# What a Three-Helix Minibinder Needs to Sit on TadA

## The starting design and its target

The target was the bacterial tRNA(Arg) A34 adenosine deaminase TadA, the enzyme that converts adenosine to inosine at the wobble position of an arginine tRNA.

Target, TadA: MITEKDRKYLRKCVALAAAALEKGNSPFGSILVSKDGEVLFEDHNRDAGGDNTRHPEFEIAKWAIANLTEDERKESVVYTSGEHCSMCASAHGLAGLGRIVYATSSEQLQEWKEELGAERGMLKGLAVTEVLRDIQLDGPEPELAEAIKALHYEYHRGRTKL

The binder was a minibinder of 69 residues, with three helices joined by loops.

Starting design: QRHFNMSDEEFERLYRDLYARAHEAFGGSPNGPLSREEFRAFVRVFIRIYVRRGVSEADAIARLVRFLR

A model of the two together, with the target as the first chain:
Amino acid sequence: MITEKDRKYLRKCVALAAAALEKGNSPFGSILVSKDGEVLFEDHNRDAGGDNTRHPEFEIAKWAIANLTEDERKESVVYTSGEHCSMCASAHGLAGLGRIVYATSSEQLQEWKEELGAERGMLKGLAVTEVLRDIQLDGPEPELAEAIKALHYEYHRGRTKL
Amino acid sequence: QRHFNMSDEEFERLYRDLYARAHEAFGGSPNGPLSREEFRAFVRVFIRIYVRRGVSEADAIARLVRFLR
């Protein structure tokens, strides 16, 4: 269940997603939070330069492996504006990271892309539960859906995603 | 240059005030809150999107203030 504290972290992810959009990137933002509620790392999507693997959840997994013990990773929480894609879900699981909290689902993003006539890309848009076993997963958060949808609509109206 | 009725100086004051509120609300972290540049971009994008959808500037700002609480 998403708590009020979880919603504060998700709002930070939305702010990161908006910052990404202003710089020309796909509007995604994510943070890593310790078991004690400390924000350890944050990032947003950086695909504007042509590297479509520059996802914040992927950078989080790499950072966590380099900086945290196995137990710290297991006890951590990843918050994200959009549910992990298959690449990021795989990295999350291989890194031994814990709970995922997402504001908008891969299914919602697919529906929005269909409405916009946007390109699907090479990934199928699988849910995290189709990639990972036994993951603690909470989402979507309906209170944030309108704002996140607006970011994606703005991105596709002003840009061509490759 | 601007997508709102607000002057450049008014806009600068707005996001500095909102940045202080967000910084205070999110607290500290080893990597810190959003940079000033990132938060400025967030404020600009948030207001622009709602104004383009017919929401008044005042109402877009009010939505942003509520979002940051």
């Amino acid at each position: 269940m998403i708590t009020e504290k979880d919603r504060k972290y998700l709002r930070k992810c939305v702010a990161l997603a908006a910052a990404a959009l202003e710089k020309g990137n796909s509007p995604f933002g994510s943070i890593l939070v310790s078991k004690d509620g400390e924000v350890l790392f944050e990032d947003h999507n950086r695909d504007a330069g042509g590297d479509n693997t520059r996802h914040p959840e992927f950078e989080i997994a790499k950072w966590a492996i380099a900086n945290l013990t196995e137990d710290e990773r297991k006890e951590s929480v990843v918050y994200t504006s959009g549910e992990h894609c298959s690449m990021c879900a795989s990295a999350h699981g291989l890194a031994g990271l814990g709970r995922i909290v997402y504001a908008t689902s891969s299914e919602q993003l697919q529906e929005w892309k269909e409405e916009l006539g946007a390109e699907r890309g090479m990934l199928k848009g699988l849910a995290v539960t189709e990639v990972l076993r036994d993951i603690q997963l909470d989402g979507p958060e309906p209170e944030l859906a309108e704002a996140i949808k607006a970011l994606h609509y703005e991105y596709h109206r002003g840009r061509t995603k490759l | 240059q601007r997508h709102f009725n607000m002057s450049d100086e008014e806009f600068e004051r707005l996001y500095r005030d909102l940045y202080a509120r967000a910084h205070e609300a999110f607290g500290g972290s080893p990597n810190g809150p959003l940079s000033r540049e990132e938060f400025r971009a967030f404020v600009r994008v948030f207001i622009r999107i709602y104004v383009r959808r017919g929401v008044s500037e005042a109402d877009a700002i009010a939505r942003l203030v509520r979002f940051l609480r």

At the outset, the model could not place this protein on TadA reliably, so none of its side chains could be assigned a trustworthy partner. All structures and outcomes described here were computed; nothing was measured at the bench. Each design below carried one or two substitutions and was compared with the best design so far, which it replaced only if it was superior by the score.

## The middle of helix 2

The first design carried Y50->F, in helix 2 of the binder. With the starting pose unreliable, Y50 had no contacts to describe. The substitution removes a hydroxyl and keeps the aromatic ring. The two designs were level by the score, so Y50 stayed. F50 held no lasting contact with the target, and without a dependable starting pose the result says little about this position.

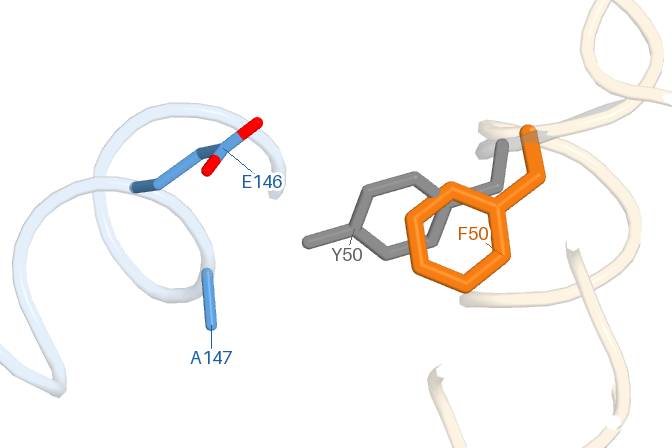
Close-up of Y50->F, with the old side chain in gray, the new one in orange and target residues E146 and A147 in blue. The close-ups each come from a single predicted structure, whose polar contacts are dashed; the text goes by what most predictions agree on, which may be fewer bonds.

The next design carried E38->D, near the start of helix 2. E38, too, had no dependable contacts beforehand. This design was far superior by the score and became the best design so far. D38 rested against the target's A19 and formed a salt bridge with K23, both on the helix near the target's N-terminus. Aspartate and glutamate carry the same charge and differ only in length, so charge alone cannot account for the gain, and with no earlier pose to compare, the contacts leave it unexplained.

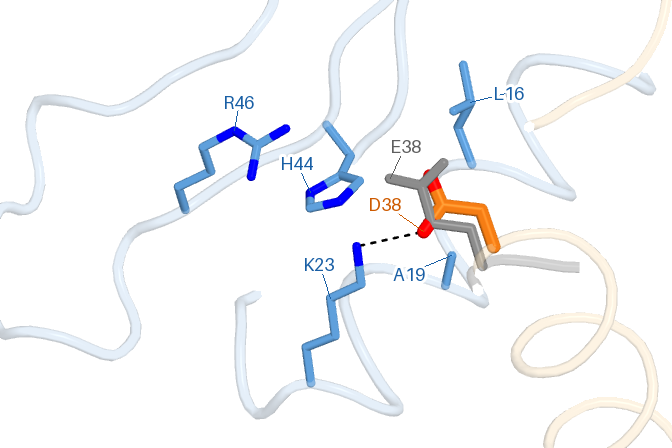
Close-up of E38->D, with target residues L16, A19, K23, H44 and R46.

V45->F came next, two helical turns further along. V45 had been nestled against the target's A18 and E22. The design with F45 was far inferior by the score, and V45 was kept. The model could no longer place the binder with confidence, so there were no new contacts to read. Phenylalanine is much larger than valine, and it was probably too bulky for the space beside A18.

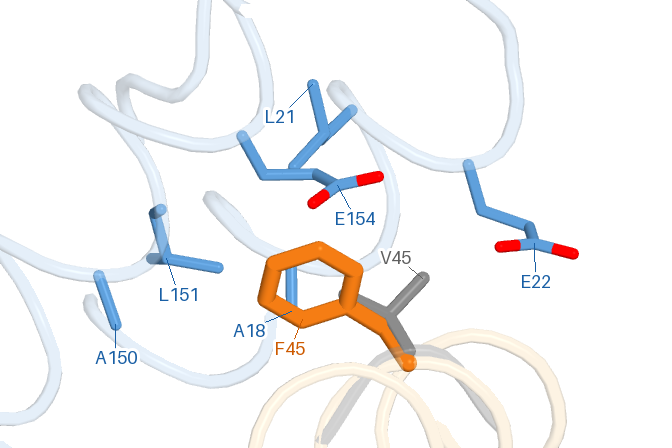
Close-up of V45->F, with target residues A18, L21, E22, A150, L151 and E154.

## The connecting loop, the C-terminus and helix 2

L34 lies in the loop leading into helix 2, where it covered the target's K12, A15 and L16. The substitution L34->E put a charged side chain there. The result was inferior by the score, and L34 stayed. E34 kept no lasting contact, even with the positively charged K12 nearby. Elsewhere in the loop, S29 gained an H-bond to the target's E42, and P30 settled against V39 and L40, but these did not make up the difference. The likely reason is that glutamate could not replace the greasy contact leucine made with A15 and L16.

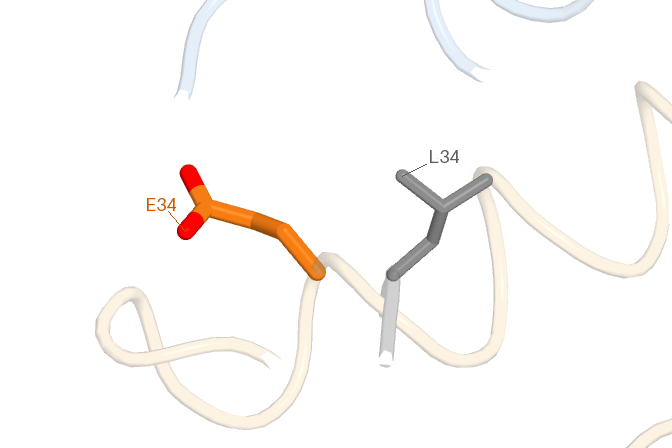
Close-up of L34->E, with the old binder laid onto the new pose and no target residue close enough to be drawn.

At the binder's C-terminus, R69 made only a glancing contact with the target's R11. R69->L removed that positive charge. The design was on a par with the best design so far by the score, which therefore stayed as it was. L69 had no lasting contact, while R53 in helix 2 picked up a salt bridge with the target's E146. Since R69 had touched so little, its loss probably cost little.

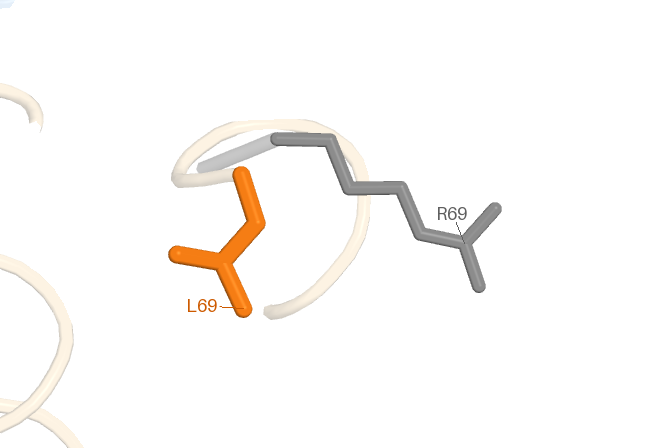
Close-up of R69->L, with no target residue close enough to be drawn.

Position 45 was then changed in the other direction, with V45->A. As before, V45 was in contact with the target's A18 and E22. This design was superior by the score, and A45 was carried forward. The alanine still touched A18 but no longer reached E22. Fewer contacts with a better outcome suggest that a small side chain suits this spot, in keeping with the result for F45.

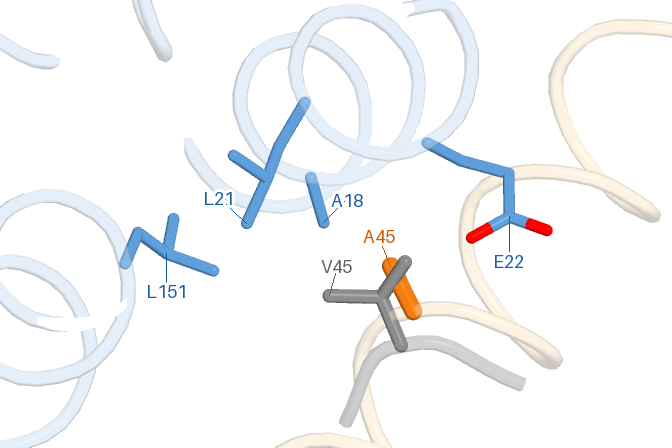
Close-up of V45->A, with target residues A18, L21, E22 and L151.

The loop was the site of the following substitution, G32->A. G32 had only brushed the target's K12. The new design was superior by the score, so A32 joined the best design so far. A32 met K12 just as lightly as the glycine had, so the contacts do not explain the gain. Alanine does leave a backbone less flexible than glycine does, and a steadier loop may have helped.

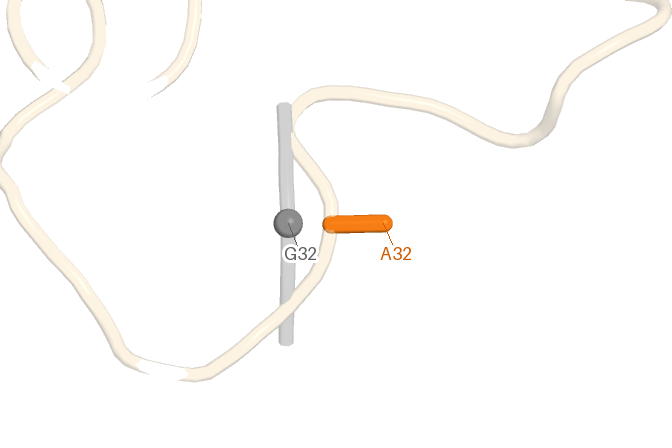
Close-up of G32->A, with no target residue close enough to be drawn.

## Helix 1 and the packing of helices 2 and 3

Two substitutions came together in the next design: F26->M in helix 1 and I49->M in helix 2. F26 lay against the target's R11, K12 and A15, while I49 sat among L21, A150, L151 and E154, bridging the N-terminal helix and a helix near the target's C-terminus. The pair was far inferior by the score, and both original residues were kept. M26 held on to all of its partners, but M49 lost L21. In addition, D38 came near the target's E42, which is also negative, and the R53 salt bridge with E146 disappeared. Methionine is more flexible than either residue it replaced, which may have loosened the packing, but the two effects cannot be separated.

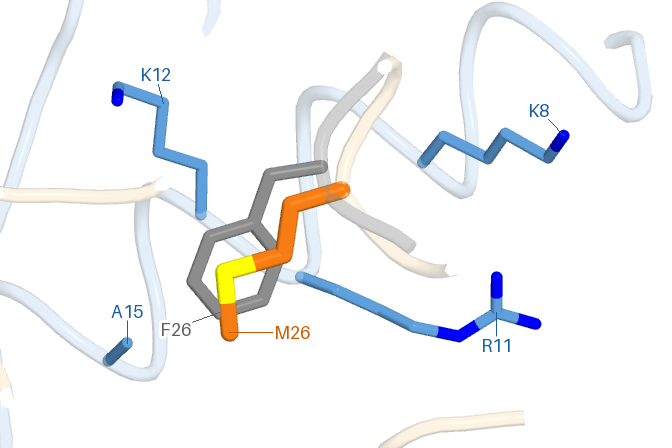
Close-up of F26->M, with target residues K8, R11, K12 and A15.

S7->T was a small change in the loop ahead of helix 1, where S7 had no lasting contact with the target. By the score it made no real difference, and S7 stayed. T7 was equally uninvolved. N31 gained an H-bond from its side chain to the backbone of the target's G37, yet the outcome did not move. A position this far from the interface would be expected to matter little.

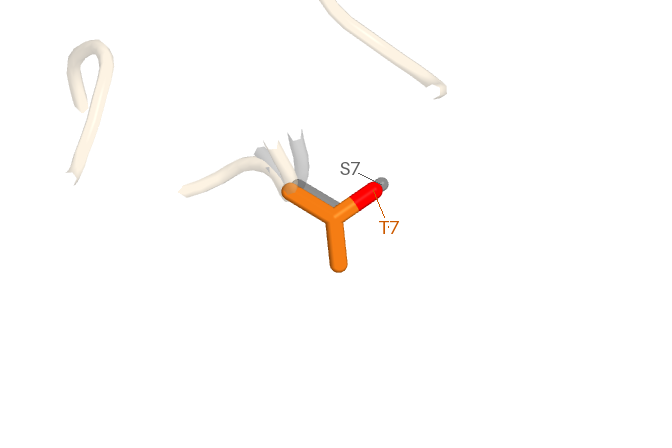
Close-up of S7->T, with no target residue close enough to be drawn.

In helix 3, F67 rested on the target's R11 and V14. The substitution F67->L exchanged its ring for a smaller, branched side chain. The design was inferior by the score, so F67 was retained. L67 left R11 and V14 and touched A147 instead. F46 moved into contact with V14, A18 and L151, while L34 lost K12 and R53 lost its salt bridge with E146. Leucine was probably too small to hold the place of the phenylalanine, and neighboring contacts shifted with it.

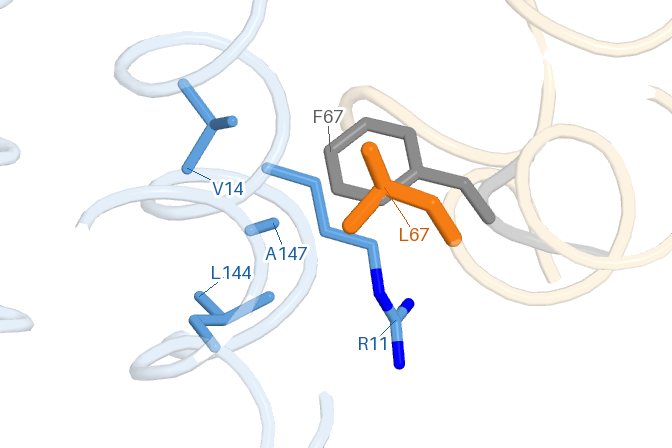
Close-up of F67->L, with target residues R11, V14, L144 and A147.

R16->K, in helix 1, swapped one positive charge for another at a residue with no lasting target contact. The outcome was level by the score, and R16 remained. K16 was just as detached from the target. With charge preserved and no contact to lose, little change would be expected.

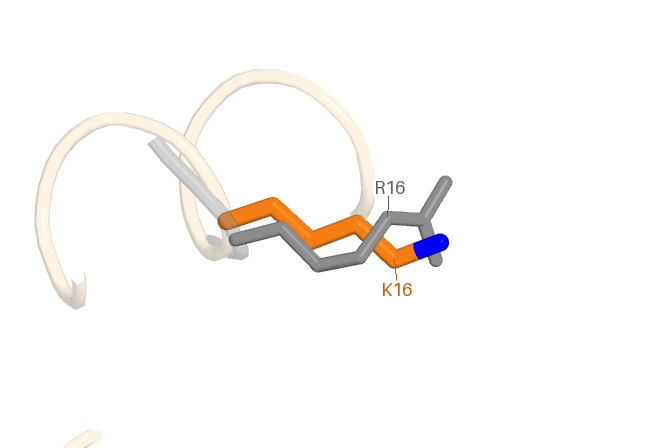
Close-up of R16->K, with no target residue close enough to be drawn.

Another design paired F46->W in helix 2 with R69->Q at the C-terminus. F46 had no lasting contact in the best design so far, and R69 still only skimmed R11. The pair was superior by the score, and both substitutions were carried forward. W46 now lay against the target's A147, while Q69 touched R11 as faintly as the arginine had. N31 gained an H-bond to the backbone of G37 and a contact with E38, though P33 lost a backbone H-bond to K12. The larger tryptophan ring may have reached A147 where phenylalanine did not, but no design tested either substitution alone.

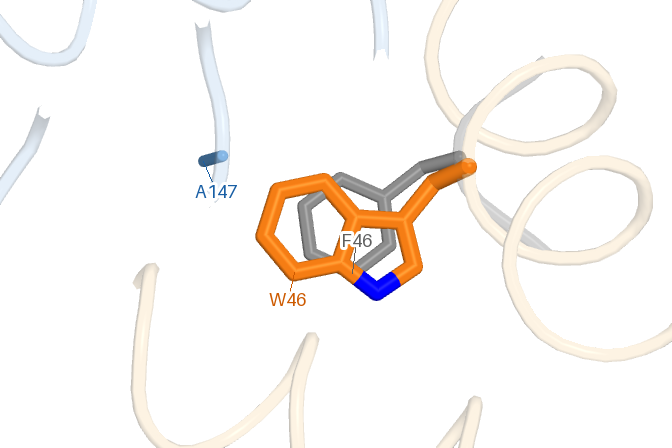
Close-up of F46->W, with target residue A147.

## The loop and the hydrophobic face

L34->F and F67->W were then combined. L34 covered K12, A15 and L16 of the target, and F67 covered R11 and V14. The design was far inferior by the score, and neither substitution was kept. Both new side chains held their predecessors' contacts, and W67 even added L144. The losses were in the loop: N31 gave up its H-bonds to the backbone of G37 and V39, along with its packing against V39, and bonded to E38 instead. A32 also moved against V39, and D38 again drew near the like-charged E42. The added bulk may have pushed the loop out of place, though this pair cannot show which substitution was responsible.

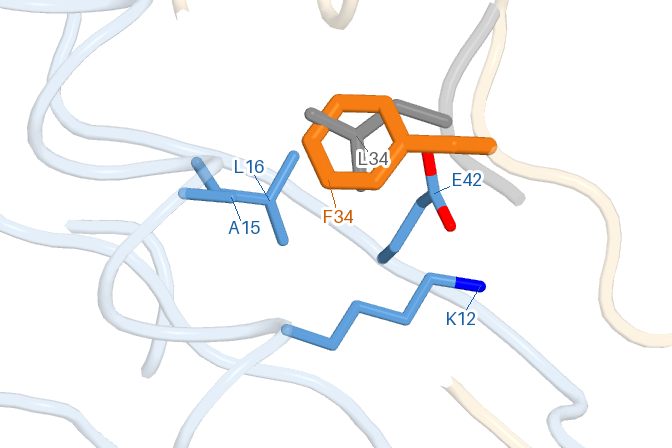
Close-up of L34->F, with target residues K12, A15, L16 and E42.

The next pair was F26->Q in helix 1 and A45->I in helix 2. F26 was in contact with R11, K12 and A15, and A45 with A18. Together they were inferior by the score, and the best design so far stood. Q26 lost all lasting contact with the target. I45 gained L21 and E22 while keeping A18, but W46 came away from A147, N31 lost its contact with E38 and its H-bond to the backbone of V39, and D38 approached E42. A polar glutamine is a poor substitute for a phenylalanine in a greasy contact, which may explain part of the drop; the share due to I45 is unknown.

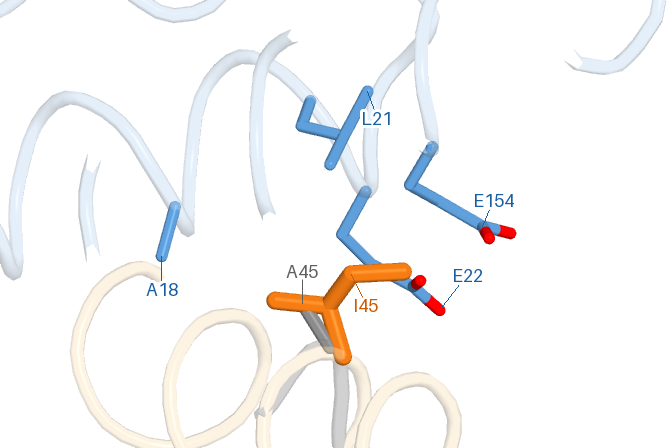
Close-up of A45->I, with target residues A18, L21, E22 and E154.

A32->R put a long, positively charged side chain in the loop. A32 had been joined to the target's K12 by a backbone H-bond. The design was inferior by the score, and A32 stayed. R32 kept that backbone H-bond and added one from its side chain to the backbone of V39, while I49 lost its contact with A150. One plausible cost is the extra positive charge placed close to K12.

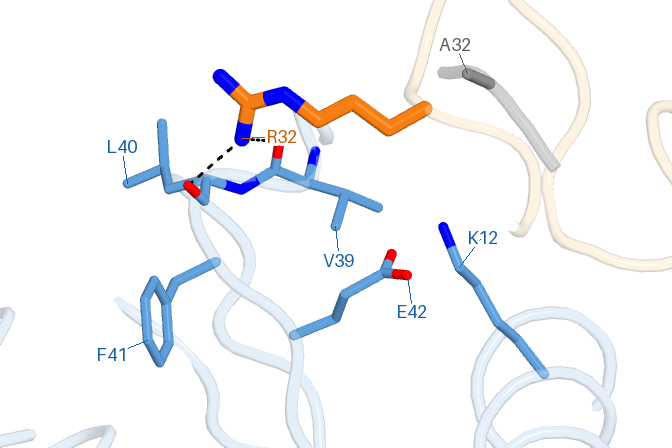
Close-up of A32->R, with target residues K12, V39, L40, F41 and E42.

## Charge and packing along helices 1 and 2

E24, in helix 1, formed a salt bridge with the target's K8. E24->G removed the side chain altogether. The outcome was inferior by the score, so E24 was kept. G24 did little more than brush K8, and N31 lost its contact with E38 and its H-bonds to the backbone of G37 and V39. Loss of the opposite-charge pair is the simplest explanation.

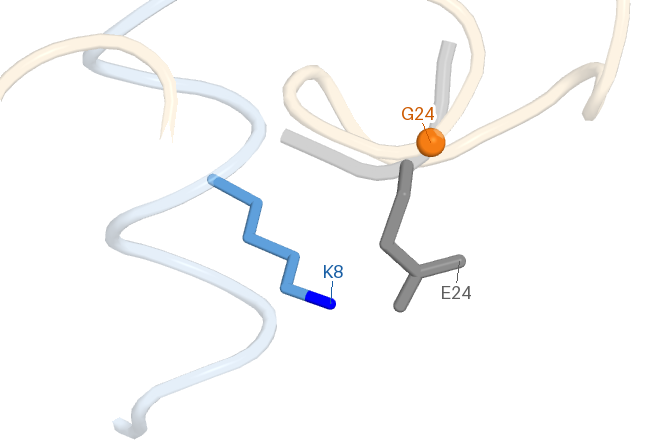
Close-up of E24->G, with target residue K8.

F42->V affected a residue in helix 2 that rested against the target's A15 and A18. This design was far inferior by the score, and F42 stayed. The model could no longer place the binder reliably, so V42 had no contacts to report. Valine is much smaller than phenylalanine and probably left this part of the interface poorly filled.

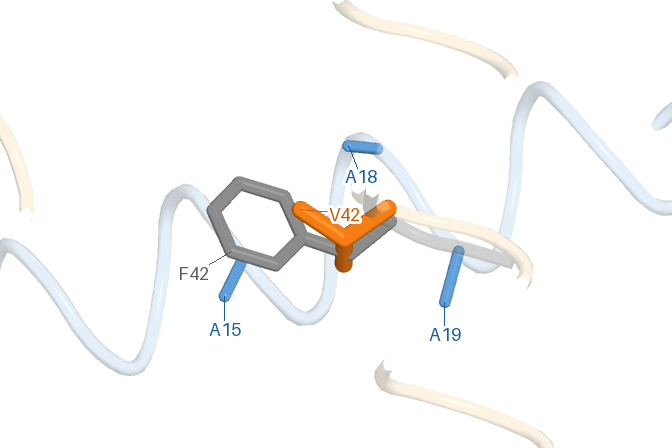
Close-up of F42->V, with target residues A15, A18 and A19.

A25->Q in helix 1 was paired with A32->K in the loop. A25 had only light contact with K8 and R11, and A32 had its backbone H-bond to K12. The pair was far inferior by the score, and both alanines were retained. Q25 kept only a faint touch on K8. K32 held the backbone H-bond and lay against V39, but N31 lost its packing on V39 and its H-bonds to the backbone of G37 and V39. As with R32, a positive charge near K12 may have been unfavorable, though Q25 could have contributed.

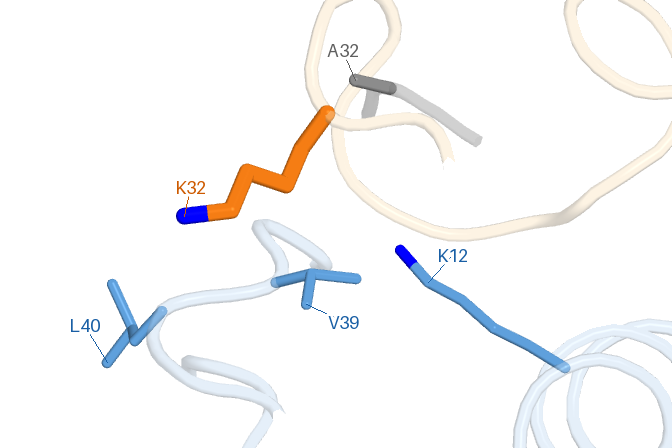
Close-up of A32->K, with target residues K12, V39 and L40.

L34->F was also tested alone. L34 was still in contact with K12, A15 and L16. The design was inferior by the score, and the leucine stayed. F34 touched the same three residues, but N31 lost its contact with E38 and its H-bonds to the backbone of G37 and V39. The bulkier ring probably disturbed the neighboring loop, which shows that phenylalanine at 34 was unfavorable even without a change at 67.

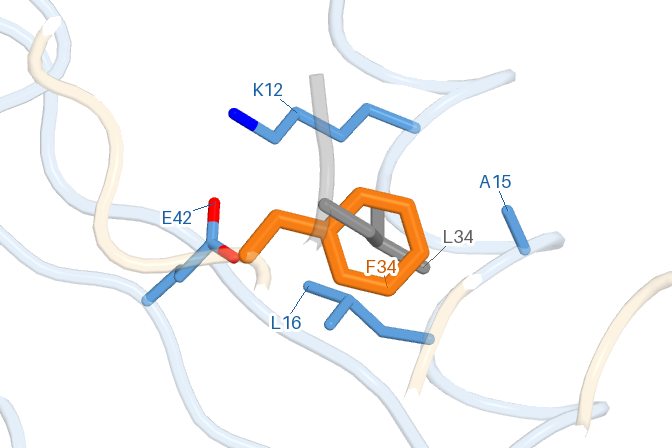
Close-up of L34->F, with target residues K12, A15, L16 and E42.

## The assembled interface

The best design overall was the one that introduced W46 and Q69. It differed from the starting design by G32->A, E38->D, V45->A, F46->W and R69->Q. It was far superior to the start by the score, and its predicted interface was a confident one.

Best design: QRHFNMSDEEFERLYRDLYARAHEAFGGSPNAPLSREDFRAFVRAWIRIYVRRGVSEADAIARLVRFLQ

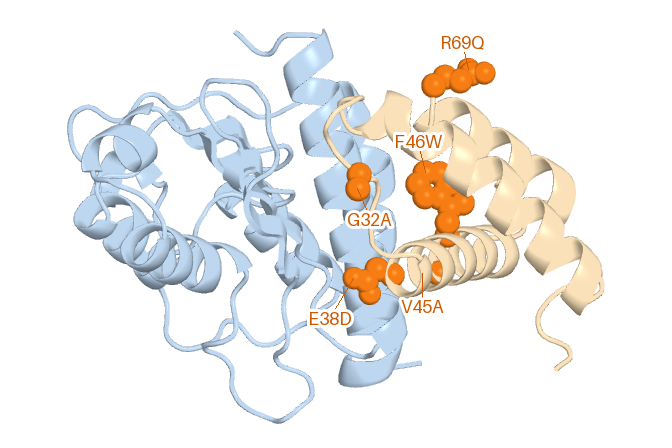
The whole complex of the best design, with the target in pale blue, the binder in pale orange and the side chains that differ from the start as orange spheres.

## What this target wants from a binder

The predictions favor a binder whose helix 2 lies between two target helices, one running from about K8 to K23 and the other from about L144 to R157. The hydrophobic contacts carried much of the interface. F42 against A15 and A18 was the clearest case, since valine there was far inferior. Leucine was favored at 34, where glutamate and phenylalanine each did worse alone. Phenylalanine was favored over leucine at 67; tryptophan there was tested only alongside F34, so it remains unresolved. F26 and I49 also appear to be worth keeping, but their replacements always came in pairs.

Where helix 2 passes close to A18, small is better: alanine at 45 surpassed valine, and phenylalanine was far inferior. Isoleucine fits that pattern but was tested only together with Q26. Tryptophan at 46 is promising through its contact with A147, although it arrived with Q69.

Charge should be matched to the target's own. E24 opposite K8 was supported by a direct test, and D38 paired with K23, though why aspartate surpassed glutamate is unclear. R48, R52 and R53 formed salt bridges with E22, E154 and E146, and Y50 made an H-bond to E146; these contacts look sensible but were never tested in a reliably placed complex.

The loop called for restraint. Alanine at 32 was favored over glycine, while arginine did worse, as did lysine in a paired design. N31 was never substituted, but its contacts with G37, E38 and V39 were disturbed in several inferior designs, so they seem worth protecting. They are no guarantee, however, as an added N31 H-bond accompanied no gain in the T7 design.

What the predictions advise against is bulk at 45, a charged or larger side chain at 34, a shrunken side chain at 42, added positive charge beside K12, and a pose that brings D38 close to E42. Positions 7 and 16, away from the interface, tolerated conservative changes and offer little leverage.